The target was a lasso peptide biosynthesis PqqD family chaperone from Paenibacillaceae.

Target sequence: MSASNLLLTGFVSQCPGNIVSDMDGEKVMLSVQNGKYYNLGETGGRIWDLIGSSTPIAGILSALTAEYEVDHNECKENMLSFLNHLHHHQLITFSNAEGQ

Starting binder sequence: QNPFAIAARGPEEAARFVAHEKNNPDIAKIILRAVGRNYAGEAKSGDSESREEAKEFAKKFYDASLELLKDDPEMQKIVEESRDEIFKLINQ

Predicted starting complex, target first:
Amino acid sequence: MSASNLLLTGFVSQCPGNIVSDMDGEKVMLSVQNGKYYNLGETGGRIWDLIGSSTPIAGILSALTAEYEVDHNECKENMLSFLNHLHHHQLITFSNAEGQ
Amino acid sequence: QNPFAIAARGPEEAARFVAHEKNNPDIAKIILRAVGRNYAGEAKSGDSESREEAKEFAKKFYDASLELLKDDPEMQKIVEESRDEIFKLINQ
Repeated sequence: MSASNLLLTGFVSQCPGNIVSDMDGEKVMLSVQNGKYYNLGETGGRIWDLIGSSTPIAGILSALTAEYEVDHNECKENMLSFLNHLHHHQLITFSNAEGQ
Repeated sequence: QNPFAIAARGPEEAARFVAHEKNNPDIAKIILRAVGRNYAGEAKSGDSESREEAKEFAKKFYDASLELLKDDPEMQKIVEESRDEIFKLINQ
């Protein structure tokens, strides 16, 4: 398992096999593979919904800055940190090419 | 505030997920088994402190699940069966 930083030029996609639900407006998830429970929150849940298929990371940033009143650089930093956490926990895949 | 926070959650939050799925017993069973197996694996590996912590977390998970589902006899039975299976694994 690599501890790599994700790049805006890359793509991410949901890993299959997780149980996901809305609980009180927040997206919650169980990884069946590792048995751990995660609360992605409302906005993390939005990111999760955007990456149902292979999605450019730059496109996620564009969607978030269009939907929320947040500073662009702060949004970028927080989004990348969140995606790195998901990748570290094997909840998403990362690729340098579309469709990977 | 950071709108993108993520955290792996403890046994009490996992129990809330089980209870949320009380009308989906097949999903609840999957959650119970996956969480329980993770704790059983941790209870059998690592140092003595980590093994005892995993046993404590498993107990907290099942106790919280039973409390949250106390008015649902069918789900109570499902949780108890998972608990018994997992603690057999832990005690092997």

All structures and outcomes described here were predicted by computation, and none was measured.

## Candidate 1: N2Y

The prediction for N2Y was essentially unchanged binding. In the binder's N-terminal loop, N2 had rested against target N78, and tyrosine also reached T43, V70 and C75. Binder I6, however, lost contact with target L40, possibly offsetting any gain. The starting design remained the reference.

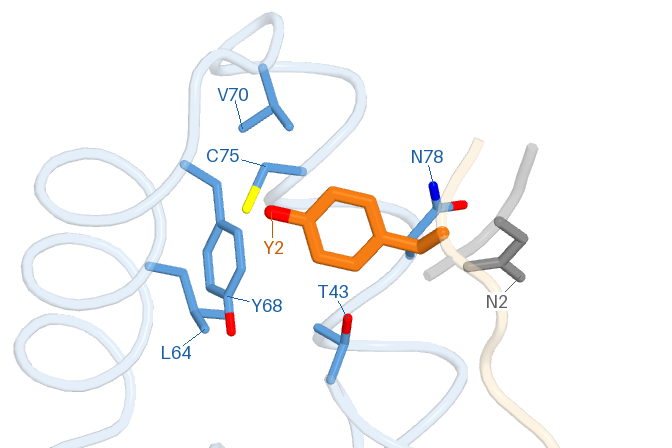
N2Y is shown with the old side chain in gray, the new one in orange, and target residues including T43, V70, C75 and N78 in blue. Dashes in these pictures mark polar contacts in a single prediction; the text follows the consensus of the predictions, so the two can differ.

## Candidate 2: A5Y

With A5Y, the binder was expected to bind more tightly. The loop alanine had only grazed target N39, L40 and F82, whereas tyrosine lay against the strand residues L40 and G41. Binder I6 also gained contact with target H89. The broad ring probably covered surface that a methyl group could not. This candidate became the reference.

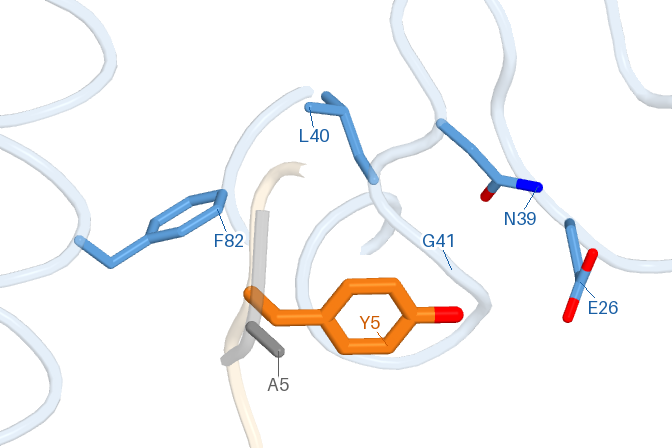
A5Y is shown beside target E26, N39, L40, G41 and F82.

## Candidate 3: R9W/A34L/E42D

Once R9W/A34L/E42D was introduced, the binder was predicted to hold the target more loosely. Binder R9 had contacted target Y37 and shared a backbone hydrogen bond with it. In binder helix 2, A34 had skimmed target L30, V32 and G35, while E42 brushed target K36. The candidate could not be placed reliably, so contacts did not identify the cause. The reference stood.

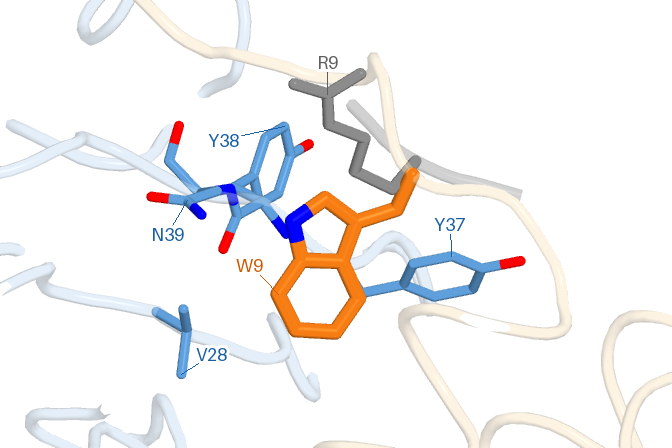
R9W is shown with target V28, Y37, Y38 and N39.

## Candidate 4: P3Y/Y5L/H20K

For P3Y/Y5L/H20K, predicted binding fell sharply. In the reference, binder P3 made a backbone hydrogen bond to target T43, and Y5 covered target L40 and G41. H20, in binder helix 1, hydrogen-bonded to target S21 and touched M23. No dependable arrangement emerged for the new complex, and any of the substitutions could have contributed. None was kept.

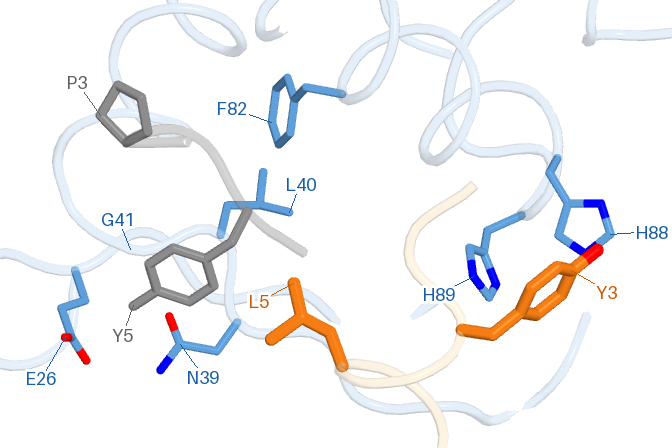
Y5L and P3Y are shown with the candidate laid onto the reference pose, near target N39, L40, G41 and F82.

## Candidate 5: E21Y

With E21Y, the binder was expected to bind far more tightly. The glutamate in helix 1 had made only glancing contact with target S21, but tyrosine settled against target I19. Binder I31 also gained contact with I19, and binder V35 with target L30. Replacing a charge with an aromatic ring probably suited this nonpolar strand surface. The new reference carried A5Y/E21Y.

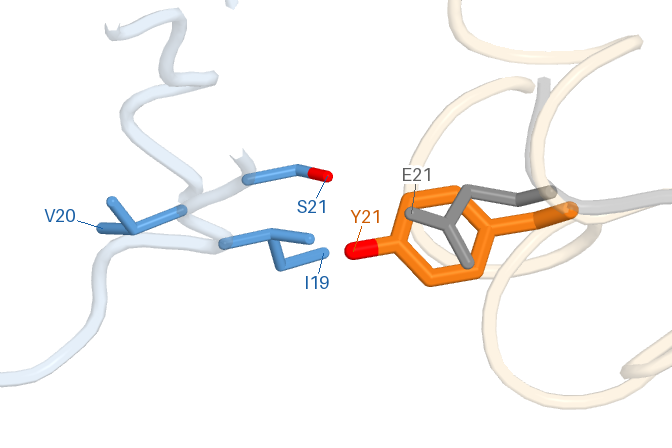
E21Y is shown beside target I19, V20 and S21.

## Candidate 6: Q1H/I6N/I30L

After Q1H/I6N/I30L, modelled binding was much weaker. Binder I6 had nestled among target Y38, L40, H85, L86 and H89, whereas asparagine found no lasting partner. Position 1 lost a faint contact with target N78, and binder position 30 exchanged target I19 and V32 for L30. The backbone bond between binder A7 and target N39 also vanished. A polar amide in a largely hydrophobic site was a plausible cause, although I6N was not tested alone. The reference was retained.

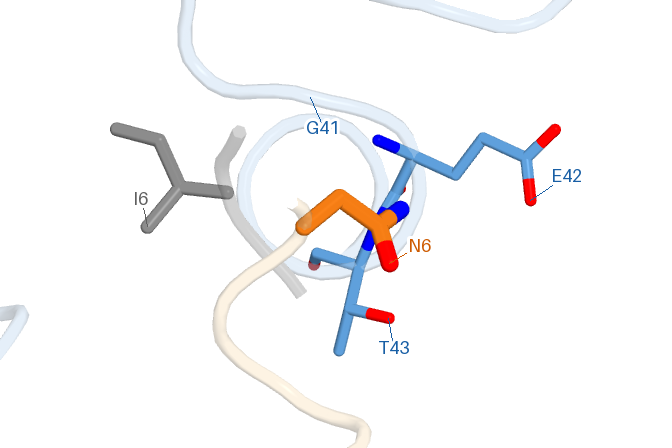
I6N is shown with the old binder laid onto the new pose, near target G41, E42 and T43.

## Candidate 7: N2Q/E13A/V35L

The prediction for N2Q/E13A/V35L was weaker binding. Binder N2 had hydrogen-bonded to the backbone of target N78, but the longer glutamine only brushed T43 and N78. Binder P3 also lost its bond to target T43. Positions 13 and 35 kept their respective target partners, Y37 and L30. The losses suggested a disturbed loop without isolating one substitution, and the candidate was set aside.

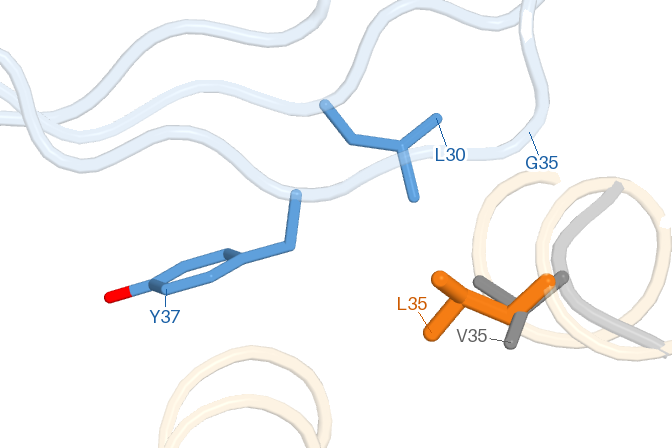
V35L is shown with target L30, G35 and Y37.

## Candidate 8: Y5V

With Y5V, the binder was expected to bind less tightly. Valine scarcely reached target L40 and G41, which tyrosine had covered, and binder I6 lost target H89. This resembled the earlier state with alanine, suggesting that a small side chain could not span this surface. Y5 stayed in the reference.

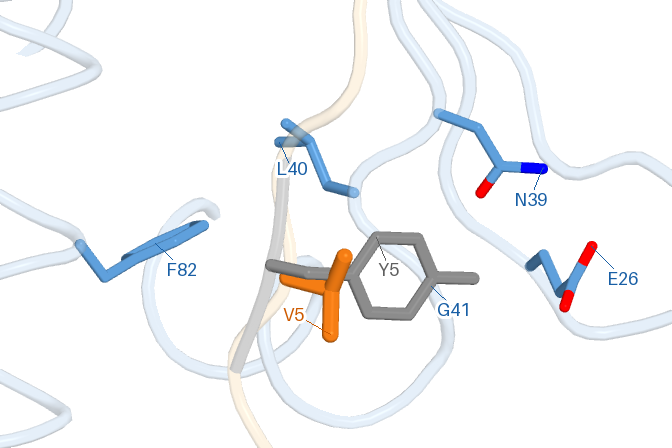
Y5V is shown beside target E26, N39, L40, G41 and F82.

## Candidate 9: V35I

Once V35I was introduced, the binder was predicted to hold the target far more loosely. Both side chains at this helix 2 position touched target L30. Elsewhere, target S21 hydrogen-bonded to binder Y21 instead of H20. These modest changes did not explain so large a decline from one added methylene group. The reference kept V35.

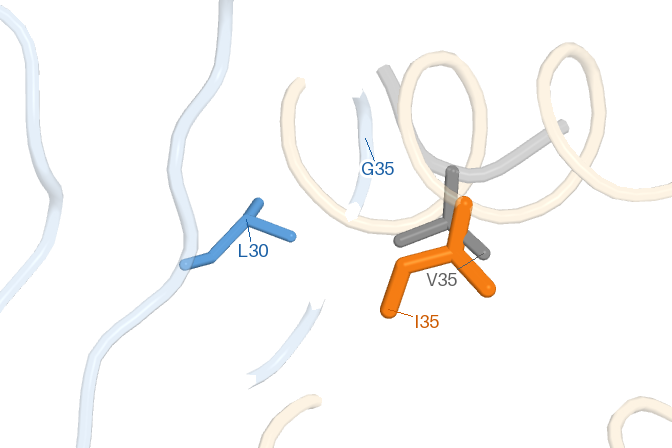
V35I is shown with target L30 and G35.

## Candidate 10: A7M

For A7M, predicted binding stayed about level. Alanine and methionine made the same backbone hydrogen bond with target N39, an interaction that needs no particular side chain. Binder F4 gained contact with target C75 without evident benefit, and the reference was unchanged.

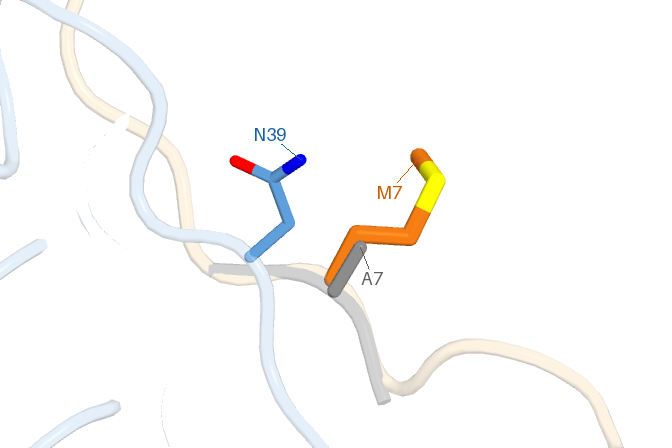
A7M is shown beside target N39.

## Candidate 11: P3Q/A7W/E13I

With P3Q/A7W/E13I, the binder was expected to bind far less tightly. Position 3 lost its backbone bond to target T43, and position 13 moved from target Y37 to M23. Binder W7 leaned on target H85, while the backbone pairing with target N39 passed to binder I6. The loop appeared to have slipped by a residue along the target strand, though no single substitution could be blamed. The reference stood.

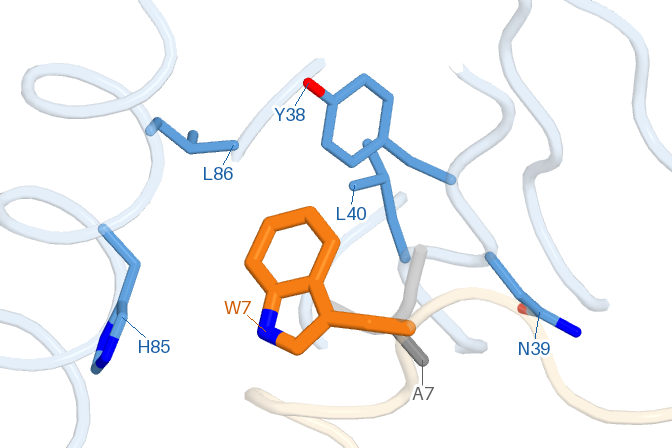
A7W is shown with target Y38, N39, L40, H85 and L86.

## Candidate 12: N2Y/R9K/H20R

After N2Y/R9K/H20R, modelled binding was much looser. Binder N2, R9 and H20 had formed hydrogen bonds with target N78, Y37 and S21, respectively, but the candidate's placement was too uncertain to assign new contacts. N2Y had been neutral in the starting design, and both candidates with a long basic residue at position 20 fared badly. This cast suspicion on H20R without proving it responsible. Nothing was carried forward.

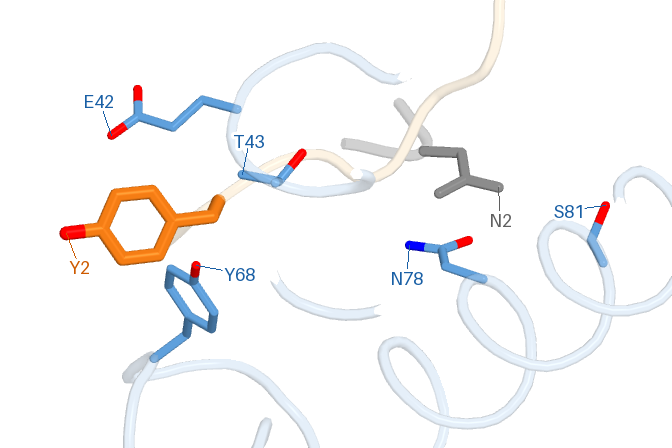
N2Y is shown with the candidate laid onto the reference pose, near target E42, T43, Y68 and N78.

## Candidate 13: F4K/I6R/V35S

The prediction for F4K/I6R/V35S was reduced binding. Binder F4 had occupied a pocket lined by target T43, I47, L64, N78, M79 and F82, whereas lysine made only fleeting contacts nearby. Binder R6 left the isoleucine's site and paired with the backbone of target N39. Position 35 traded target L30 for a hydrogen bond to Y37. The cost of burying charges probably displaced the loop, although the effects were not separated. The reference was retained.

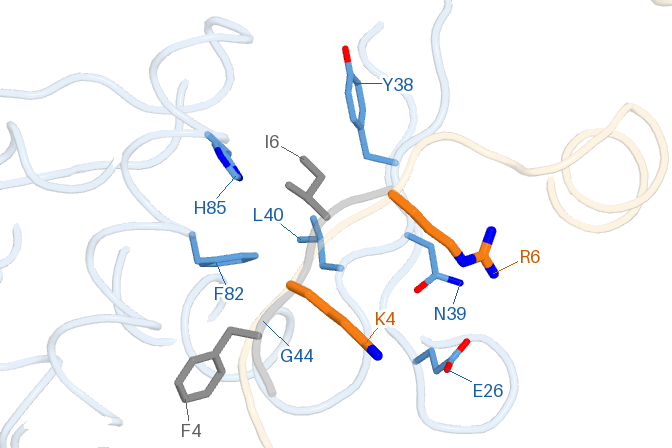
I6R and F4K are shown with target Y38, N39, L40, F82 and H85.

## Candidate 14: F4H

With F4H, the binder was expected to bind much less tightly. Of the target pocket around phenylalanine, histidine retained only F82. Binder N2 and P3 also lost their hydrogen bonds to target N78 and T43. Histidine is aromatic but considerably more polar, so the pocket appeared to need hydrophobicity more than a ring. The reference kept F4.

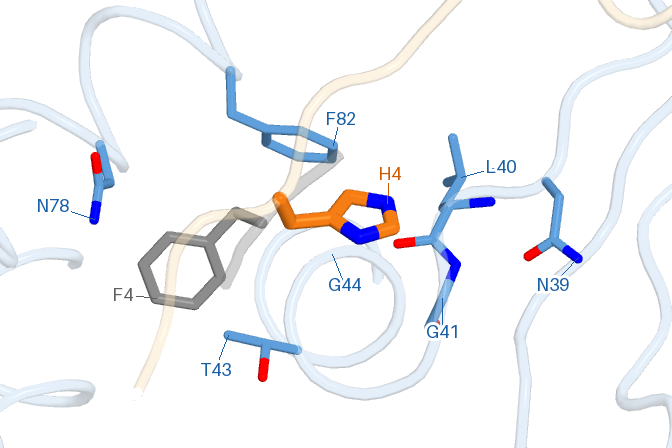
F4H is shown with target L40, T43, G44, N78 and F82.

## Candidate 15: N2Q/F17V/I31F

Once N2Q/F17V/I31F was introduced, the binder was predicted to hold the target far more weakly. F17, in binder helix 1, had spread across target I19, S21, M23, V28, L30 and Y37. Binder I31 had touched target I19, and N2 had bonded to target N78. Valine may have left a cavity, or F31 may have crowded its neighbours, but no trustworthy model of the complex was available to check either idea. The candidate was set aside.

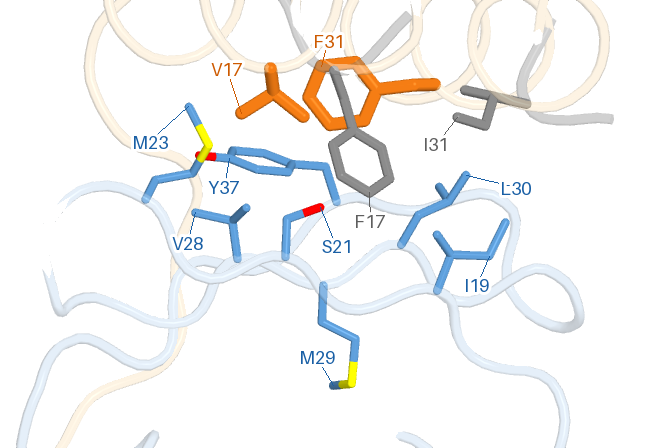
F17V and I31F are shown with target I19, M23, V28, L30 and Y37.

## Candidate 16: F4L/R9G/Y39R

For F4L/R9G/Y39R, predicted binding rose. Binder L4 kept the hydrophobic pocket apart from target L64. G9 gave up arginine's packing against target Y37 and N39 but preserved the backbone bond to Y37. In helix 2, binder Y39 had lacked a consistent partner, whereas R39 hydrogen-bonded to the backbone of target N34 and G35. Binder N38 also gained a bond to the backbone of target Q33.

Arginine is well suited to donating hydrogen bonds to exposed carbonyls, and these gains may have outweighed the bonds lost between binder N2 and P3 and target N78 and T43. The credit could not be divided, and all three substitutions entered the reference.

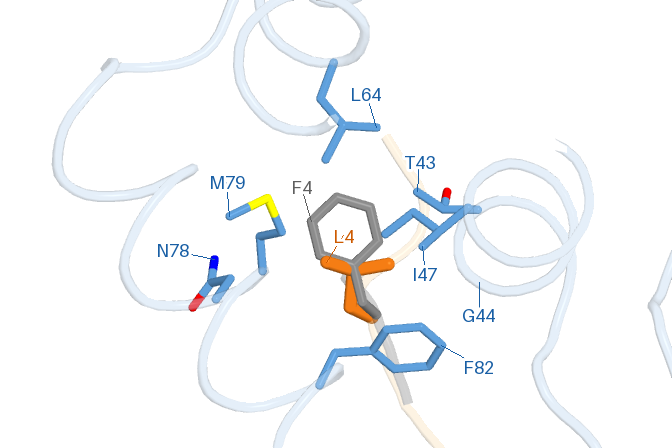
F4L is shown with target T43, I47, L64, N78, M79 and F82.

## The final design and the target's preferences

Candidate 16 was the best design overall. It differed from the start by F4L/A5Y/R9G/E21Y/Y39R and was predicted to bind far more tightly, with a confidently modelled interface.

Final binder sequence: QNPLYIAAGGPEEAARFVAHYKNNPDIAKIILRAVGRNRAGEAKSGDSESREEAKEFAKKFYDASLELLKDDPEMQKIVEESRDEIFKLINQ

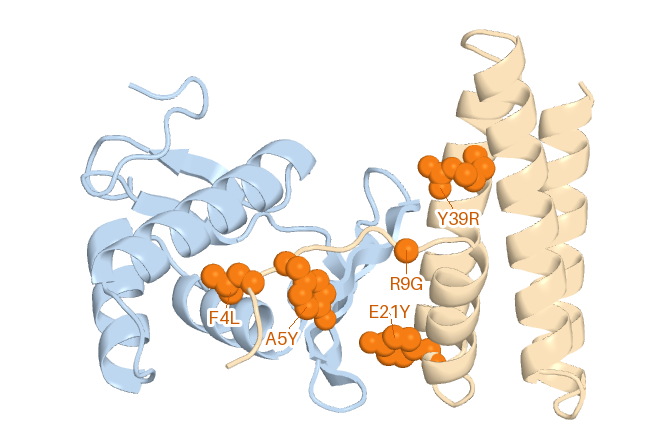
The final complex is shown with the target in pale blue, the binder in pale orange, and the side chains that differ from the start as orange spheres.

In the binder's loop, the predictions favored leucine or phenylalanine at position 4 against target I47, M79 and F82, tyrosine at 5 over target L40 and G41, and isoleucine at 6 beside target Y38 and H85. Positions 7 and 9 paired with target N39 and Y37 through the backbone and tolerated some side-chain changes.

In the helices, the favored designs covered the target's strands with aromatic F17 and Y21, supported by aliphatic I27, I30 and I31 around target I19. Binder H20, N38 and R39 supplied hydrogen bonds to target S21 and the backbone from Q33 to G35. Only the tyrosines at 5 and 21 were individually tied to gains in predicted binding.

The predictions argued against histidine at binder position 4, small residues at 5 and isoleucine at 35. With less certainty, because the substitutions came in groups, they also disfavored a charge at 4, polar or charged residues at 6, a smaller side chain at 17 and long basic residues at 20.